The binder covers a surface made of a helix rich in acidic residues, neighbouring strands bearing aromatic and aliphatic side chains, and the adjoining loops. This surface belongs to Immunity protein 51 of a polymorphic toxin system from Chitinophagaceae.

The target, possibly one domain of that protein: MERLSLEKETVHLDYTREGIPESVKNFRPNVFRDGDMYHCILGCDGDTAVFGSGNSIEEALLEWDHAYQDKMKK

The starting binder, an antibody Fv: VH: QVQLVQSGAEVKKPGASVKVSCKASGYDFTKLRIHWVRQAPGQGLEWMGETYVYIGRITYNEKFKGKATMTRDTSTSTAYMELSSLRSEDTAVYYCTIHNRYRPEDTYWGQGTLVTVSS VL: DIVMTQTPLSLSVTPGQPASISCRSSQSLLYIYGIYFLEWYLQKPGQSPKLLIYKASKRASGVPDRFSGSGSGTGFTLKISRVEAEDVGVYYCFQSKYNTYTFGGGTKLEIK

In silico complex, binder last:
Amino acid sequence: MERLSLEKETVHLDYTREGIPESVKNFRPNVFRDGDMYHCILGCDGDTAVFGSGNSIEEALLEWDHAYQDKMKK
Amino acid sequence: QVQLVQSGAEVKKPGASVKVSCKASGYDFTKLRIHWVRQAPGQGLEWMGETYVYIGRITYNEKFKGKATMTRDTSTSTAYMELSSLRSEDTAVYYCTIHNRYRPEDTYWGQGTLVTVSS
Amino acid sequence: DIVMTQTPLSLSVTPGQPASISCRSSQSLLYIYGIYFLEWYLQKPGQSPKLLIYKASKRASGVPDRFSGSGSGTGFTLKISRVEAEDVGVYYCFQSKYNTYTFGGGTKLEIK
């Protein structure tokens, strides 16, 4: 038996809350929990998607926003 | 170029403390996750923990809670790892590293800092 | 915590011969889009570790094509098709999927 078979759980954001990055409000990336980690993803595949993660929803959104901004500075 | 420069080697007596510094350059320090890795003489690599610089959040390997304290100073672009109550088994090279799990091809390592604990 | 088990602990290889190193994780390292959070590092004597392979199978910049990574789920392999003298060092697998990170115990490669 696999030691852990974690199911991903969709996280539903309240976009009216303080601290949601503007890019997240605009693009509404997918947010989900997998085990103790939160993930924030926008895109169709591993090569072009923008990813963020963290120990909390807020951390995952911040990392996602930073990755999005880095991608946009081409 | 992204670069990590660590403080120099330290020789300490048992019971003392040591604070290793890791100065980052070439990228926005506030967006970094800085990891610390230990390697005792002749031994493998051990992950000690991570600082997410933007918010100052620390995740410790449980083994090092109470022994290591990780901090950062955004005004100097420097991460710190302090070891308390040093013992001879704390003798090791300590590395800092930048790692992003989604872009591991952009991983960078400091040069390592030898901490020697001896009477 | 995730346990990463590397085998063998050491290898002695004649130059030009292949080498294979295995790594097992106690939990799946699979992520979305087929990404595996599994990396391979080489630490040459007296140096900091350097990334060889990431996402289980992708070579880092400047890594020769004689290095290849494979595997899925919990089992991963690093292969060197023709070992050269410069490949001497200790190889580590590394998982970055979870909120704590783990190195394997290392595999020392020596030239016979």

All structures and changes in binding here are computed, not measured. Numbering is sequential along each chain. Binder residues are marked heavy-chain or light-chain; unmarked residues are the target's.

Problem: Heavy-chain K31 touches H66 and forms a salt bridge with D70. Light-chain Y33 hydrogen-bonds to the G43 backbone and lies against C44, D45, G46 and F51. Does heavy-chain K31R with light-chain Y33F make a better binder than the start?

Solution: Yes, it is predicted to be better, and becomes the running best. The arginine keeps both contacts, though near the like-charged K73. The phenylalanine loses the hydrogen bond but adds I41 and A49. Broader nonpolar contact may help, but neither edit can be credited alone.

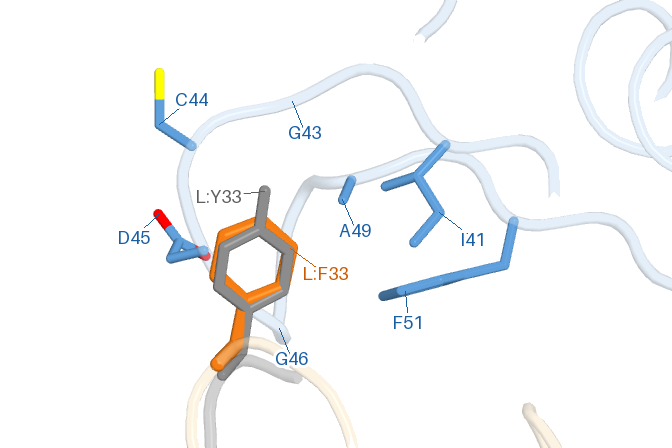
Light-chain Y33F beside I41, G43, A49 and F51, with the old side chain gray, the new orange and target residues blue. Throughout, dashed lines are the polar contacts of just the one model drawn; the discussion ignores those that don't recur across predictions.

Problem: Heavy-chain R101 grazes M37 and S53, and light-chain N99 rests on M37. How does heavy-chain R101L with light-chain N99Y change binding?

Solution: It sharply erodes predicted binding. The complex cannot be modelled reliably, so contacts offer no explanation.

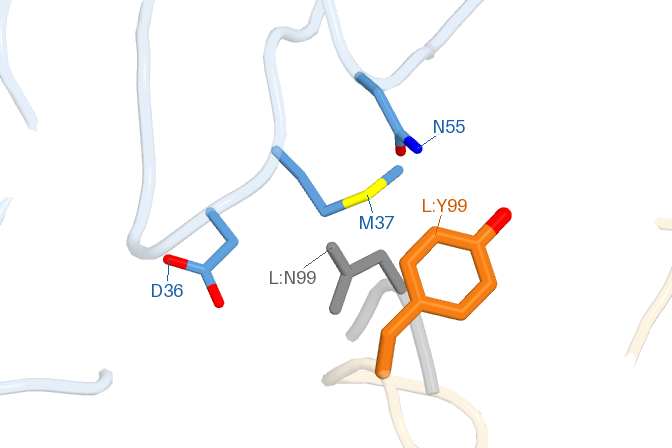
Light-chain N99Y, laid onto the earlier design's pose, near D36, M37 and N55.

Problem: Heavy-chain Y52 leans on E59, while light-chain S28 has no consistent contact. Can heavy-chain Y52L with light-chain S28A out-bind the running best?

Solution: No, it is predicted to fall short. Leucine still meets E59 and alanine stays off the target, leaving the cause unclear, though the lost aromatic ring is a plausible suspect.

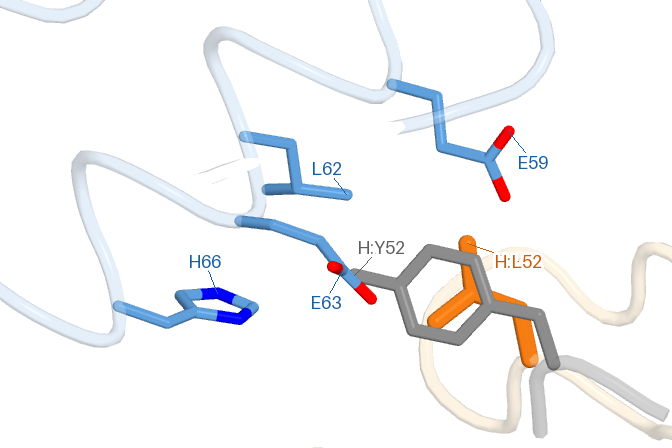
Heavy-chain Y52L with E59, L62, E63 and H66.

Problem: Light-chain N99 sits against M37. Is the variant with light-chain N99Y alone worse than the running best?

Solution: Yes, it is predicted to be far worse, again without a reliable pose. This edit suffices to do the damage, perhaps because the site needs asparagine's particular size and polarity.

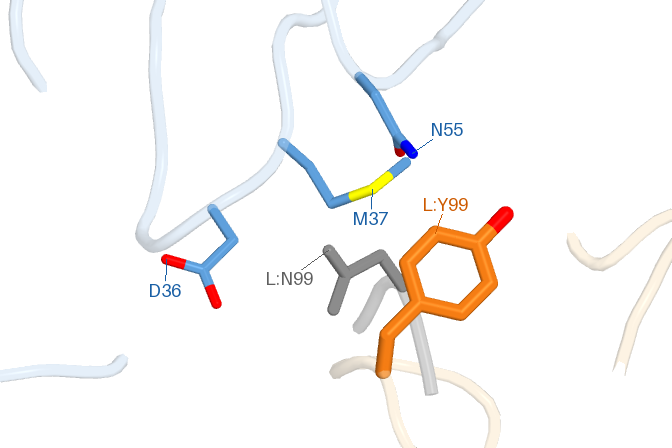
Light-chain N99Y, superimposed on the earlier design's pose, beside D36, M37 and N55.

Problem: Light-chain Y31 contacts F32, H39, I41 and F51, and hydrogen-bonds to H39. Is the light-chain Y31F version a better binder?

Solution: Yes, it is the better binder in the prediction, and is carried forward. The ring keeps its neighbours without the hydrogen bond, suggesting that this largely nonpolar patch has little use for a hydroxyl. Elsewhere, light-chain Y98 reaches D34, and hydrogen bonds join heavy-chain R101 to S53 and the light-chain N99 backbone to D36.

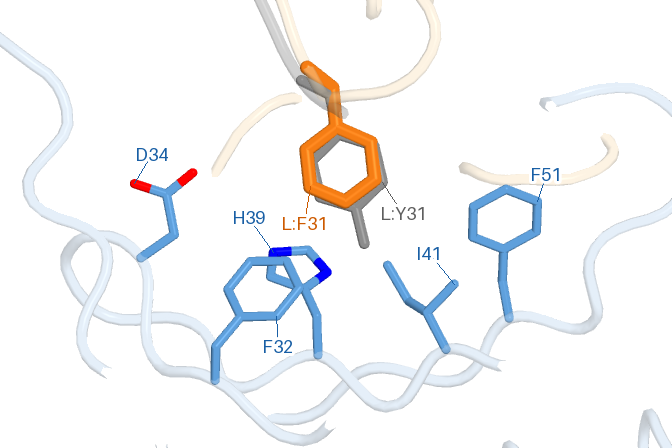
Light-chain Y31F among F32, H39, I41 and F51.

Problem: Heavy-chain R33 forms salt bridges with E59 and E63 and hydrogen-bonds to the S53 backbone. What does heavy-chain R33Y do to binding?

Solution: It greatly weakens modelled binding. Tyrosine touches and hydrogen-bonds to E63, but the salt bridges vanish, as does the bond from heavy-chain T59 to N55. The paired glutamates probably need a positive partner.

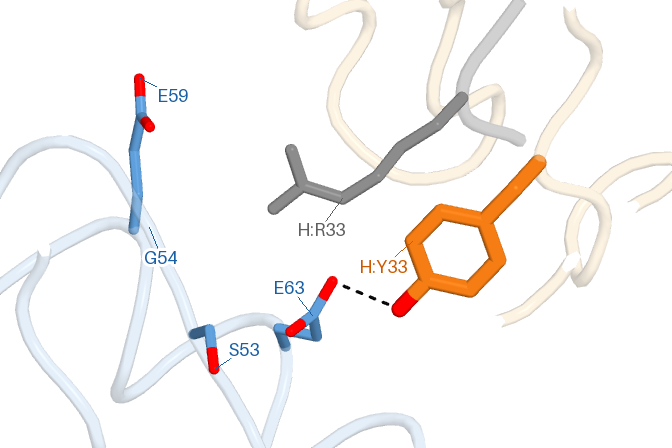
Heavy-chain R33Y with S53, E59 and E63.

Problem: Light-chain F31 lies against F32, H39, I41 and F51, and light-chain N99 now hydrogen-bonds to D36. Can light-chain F31W/N99T out-bind the running best?

Solution: No, it is predicted to fall far short, and no dependable pose emerges. Tryptophan may be too bulky, or threonine may fail to replace the amide; the effects cannot be separated.

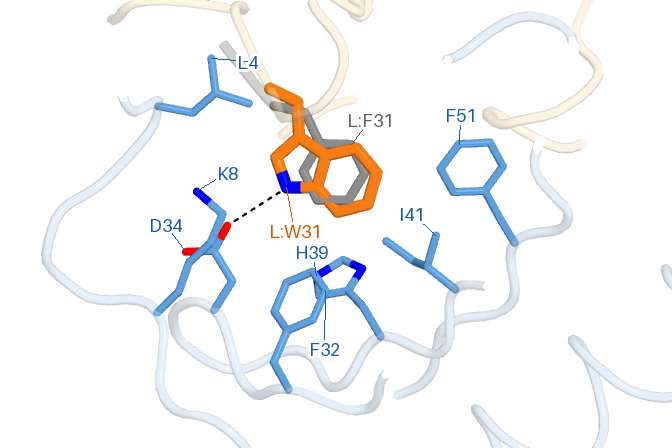
Light-chain F31W near F32, H39, I41 and F51.

Problem: Heavy-chain Y102 hydrogen-bonds to H39 and covers F51, G52 and S53. Is heavy-chain Y102M worse at binding?

Solution: No, it is predicted to be better, and joins the running best. Methionine retains F51 and S53, while heavy-chain R33 and Y52 gain contacts with E63. The flexible side chain may let the heavy chain settle against the helix, outweighing lost polar links, including the salt bridge from light-chain K58 to D47.

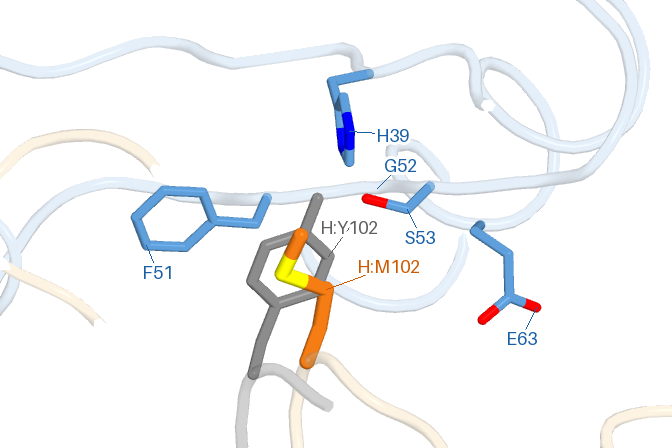
Heavy-chain Y102M with H39, F51, S53 and E63.

Problem: Heavy-chain Y27 hydrogen-bonds to D70, and heavy-chain I55 touches E58 and E59. Is heavy-chain Y27L/I55H a better binder?

Solution: No, predictions put it on par with the running best, which stays. Leucine loses D70, and histidine only brushes E58, E59 and L62, so the original contacts seem dispensable.

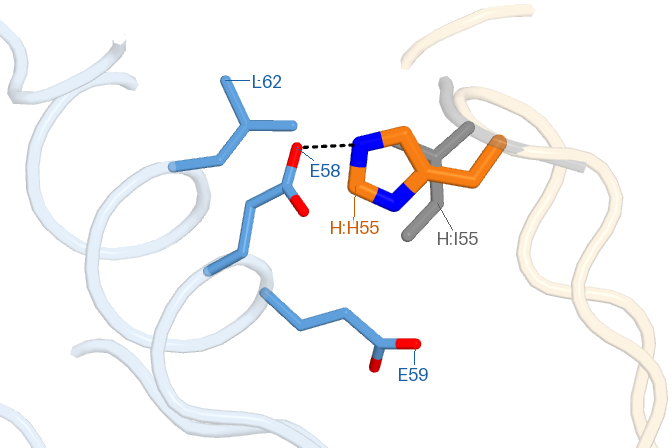
Heavy-chain I55H beside E58, E59 and L62.

Problem: Heavy-chain Y52 now rests on E59 and E63, hydrogen-bonding to the latter. How does heavy-chain Y52I change binding?

Solution: It severely erodes computed binding. Isoleucine keeps E59 but loses E63. Together with the leucine variant, this suggests that a branched aliphatic side chain cannot replace tyrosine here.

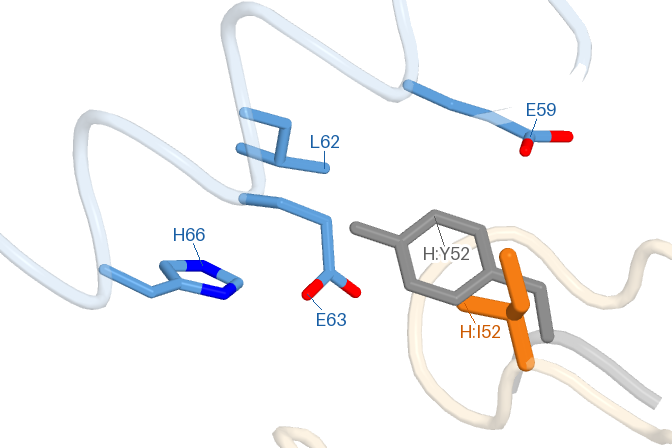
Heavy-chain Y52I with E59, L62, E63 and H66.

Problem: Heavy-chain Y54 lies on L62 and H66, and heavy-chain T59 hydrogen-bonds to N55. Can heavy-chain Y54F/T59S out-bind the running best?

Solution: No, it ties in the prediction and is not kept. Phenylalanine preserves both contacts, so the ring probably suffices. Serine scarcely reaches N55, a loss that new light-chain contacts with D34, D36 and N55 may offset.

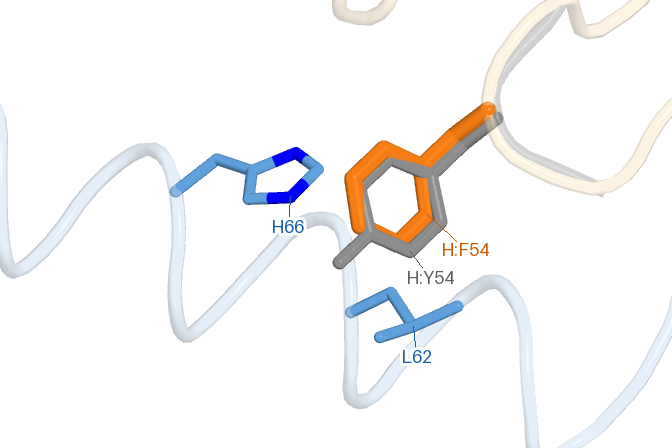
Heavy-chain Y54F against L62 and H66.

Problem: Light-chain F31 contacts F32, H39 and F51. Is light-chain F31T worse at binding?

Solution: Yes, it is predicted to be worse. Threonine merely skims L6, and is likely too short to reach the aromatic cluster.

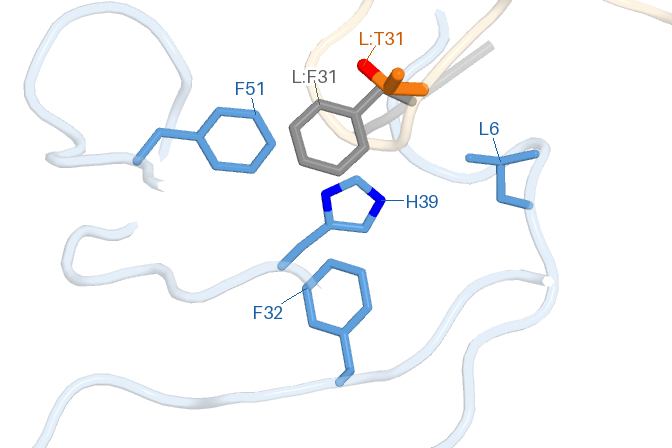
Light-chain F31T with L6, F32, H39 and F51.

Problem: Light-chain F33 meets I41, C44, D45, G46 and F51, while light-chain Y98 covers D34, G35 and M37. Is light-chain F33Y/Y98H a better binder?

Solution: No, predicted binding is on par, and the running best stands. Tyrosine trades I41 for the G43 backbone bond, and histidine touches D36 instead. The exchanges may roughly balance.

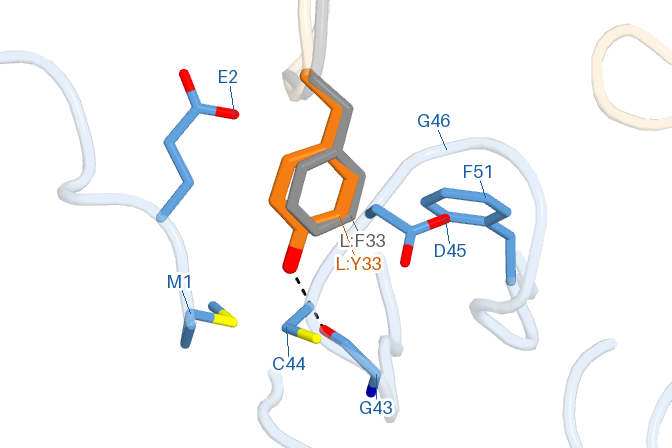
Light-chain F33Y beside G43, C44, D45, G46 and F51.

Problem: With light-chain F31 still against F32, H39 and F51, what does light-chain F31S do to binding?

Solution: It erodes predicted binding. Serine makes no lasting contact, and heavy-chain R33 loses its salt bridge with E63. As with threonine, the missing ring is the likely cause.

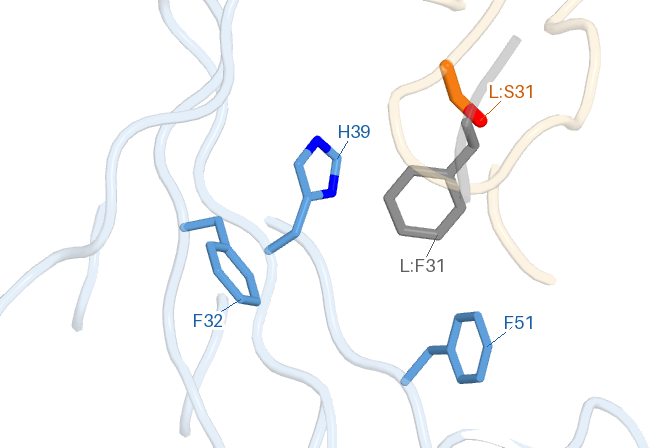
Light-chain F31S near F32, H39 and F51.

Problem: Heavy-chain T59 hydrogen-bonds to N55, and light-chain F33 spans I41, F51 and the loop from C44 to G46. Can heavy-chain T59Q with light-chain F33R out-bind the running best?

Solution: No, the prediction is a tie, and neither edit is kept. Glutamine maintains the N55 bond. Arginine keeps C44, forms a salt bridge with E2 and hydrogen-bonds to the G43 backbone, perhaps compensating for lost nonpolar contact.

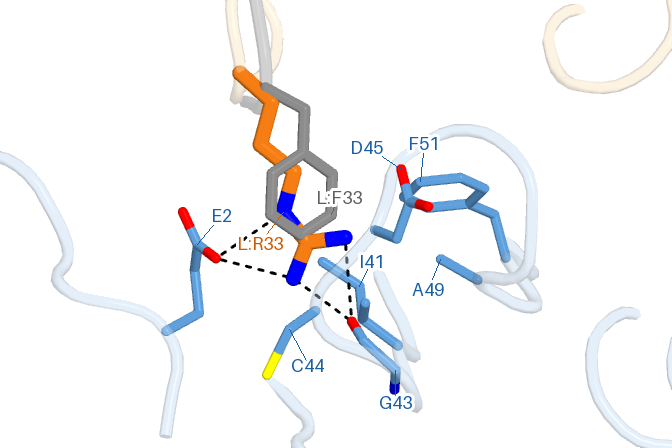
Light-chain F33R with E2, I41, G43, C44 and F51.

The overall best carries heavy-chain K31R/Y102M and light-chain Y31F/Y33F. Its interface is confidently modelled, and it is predicted to bind far better than the start.

Its sequence: VH: QVQLVQSGAEVKKPGASVKVSCKASGYDFTRLRIHWVRQAPGQGLEWMGETYVYIGRITYNEKFKGKATMTRDTSTSTAYMELSSLRSEDTAVYYCTIHNRMRPEDTYWGQGTLVTVSS VL: DIVMTQTPLSLSVTPGQPASISCRSSQSLLFIFGIYFLEWYLQKPGQSPKLLIYKASKRASGVPDRFSGSGSGTGFTLKISRVEAEDVGVYYCFQSKYNTYTFGGGTKLEIK

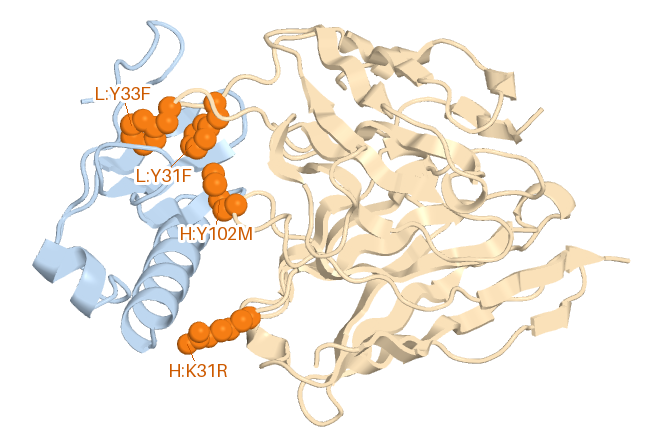
The final complex, target pale blue and binder pale orange, with side chains that differ from the start as orange spheres.

What does this target want? Along the acidic helix, the predictions favor a positive arginine at heavy-chain 33 and tyrosine at heavy-chain 52, both engaging E59 and E63. Over the strands around F51, they favor phenylalanine at light-chain 31 and methionine at heavy-chain 102, and beside D36, asparagine at light-chain 99. Heavy-chain 27, 55 and 59 and light-chain 33 and 98 look more tolerant, and heavy-chain 54 accepts either ring tried, though only paired edits show this. The predictions argue against removing the charge at heavy-chain 33, or placing branched aliphatic residues at heavy-chain 52, small polar residues at light-chain 31 or tyrosine at light-chain 99.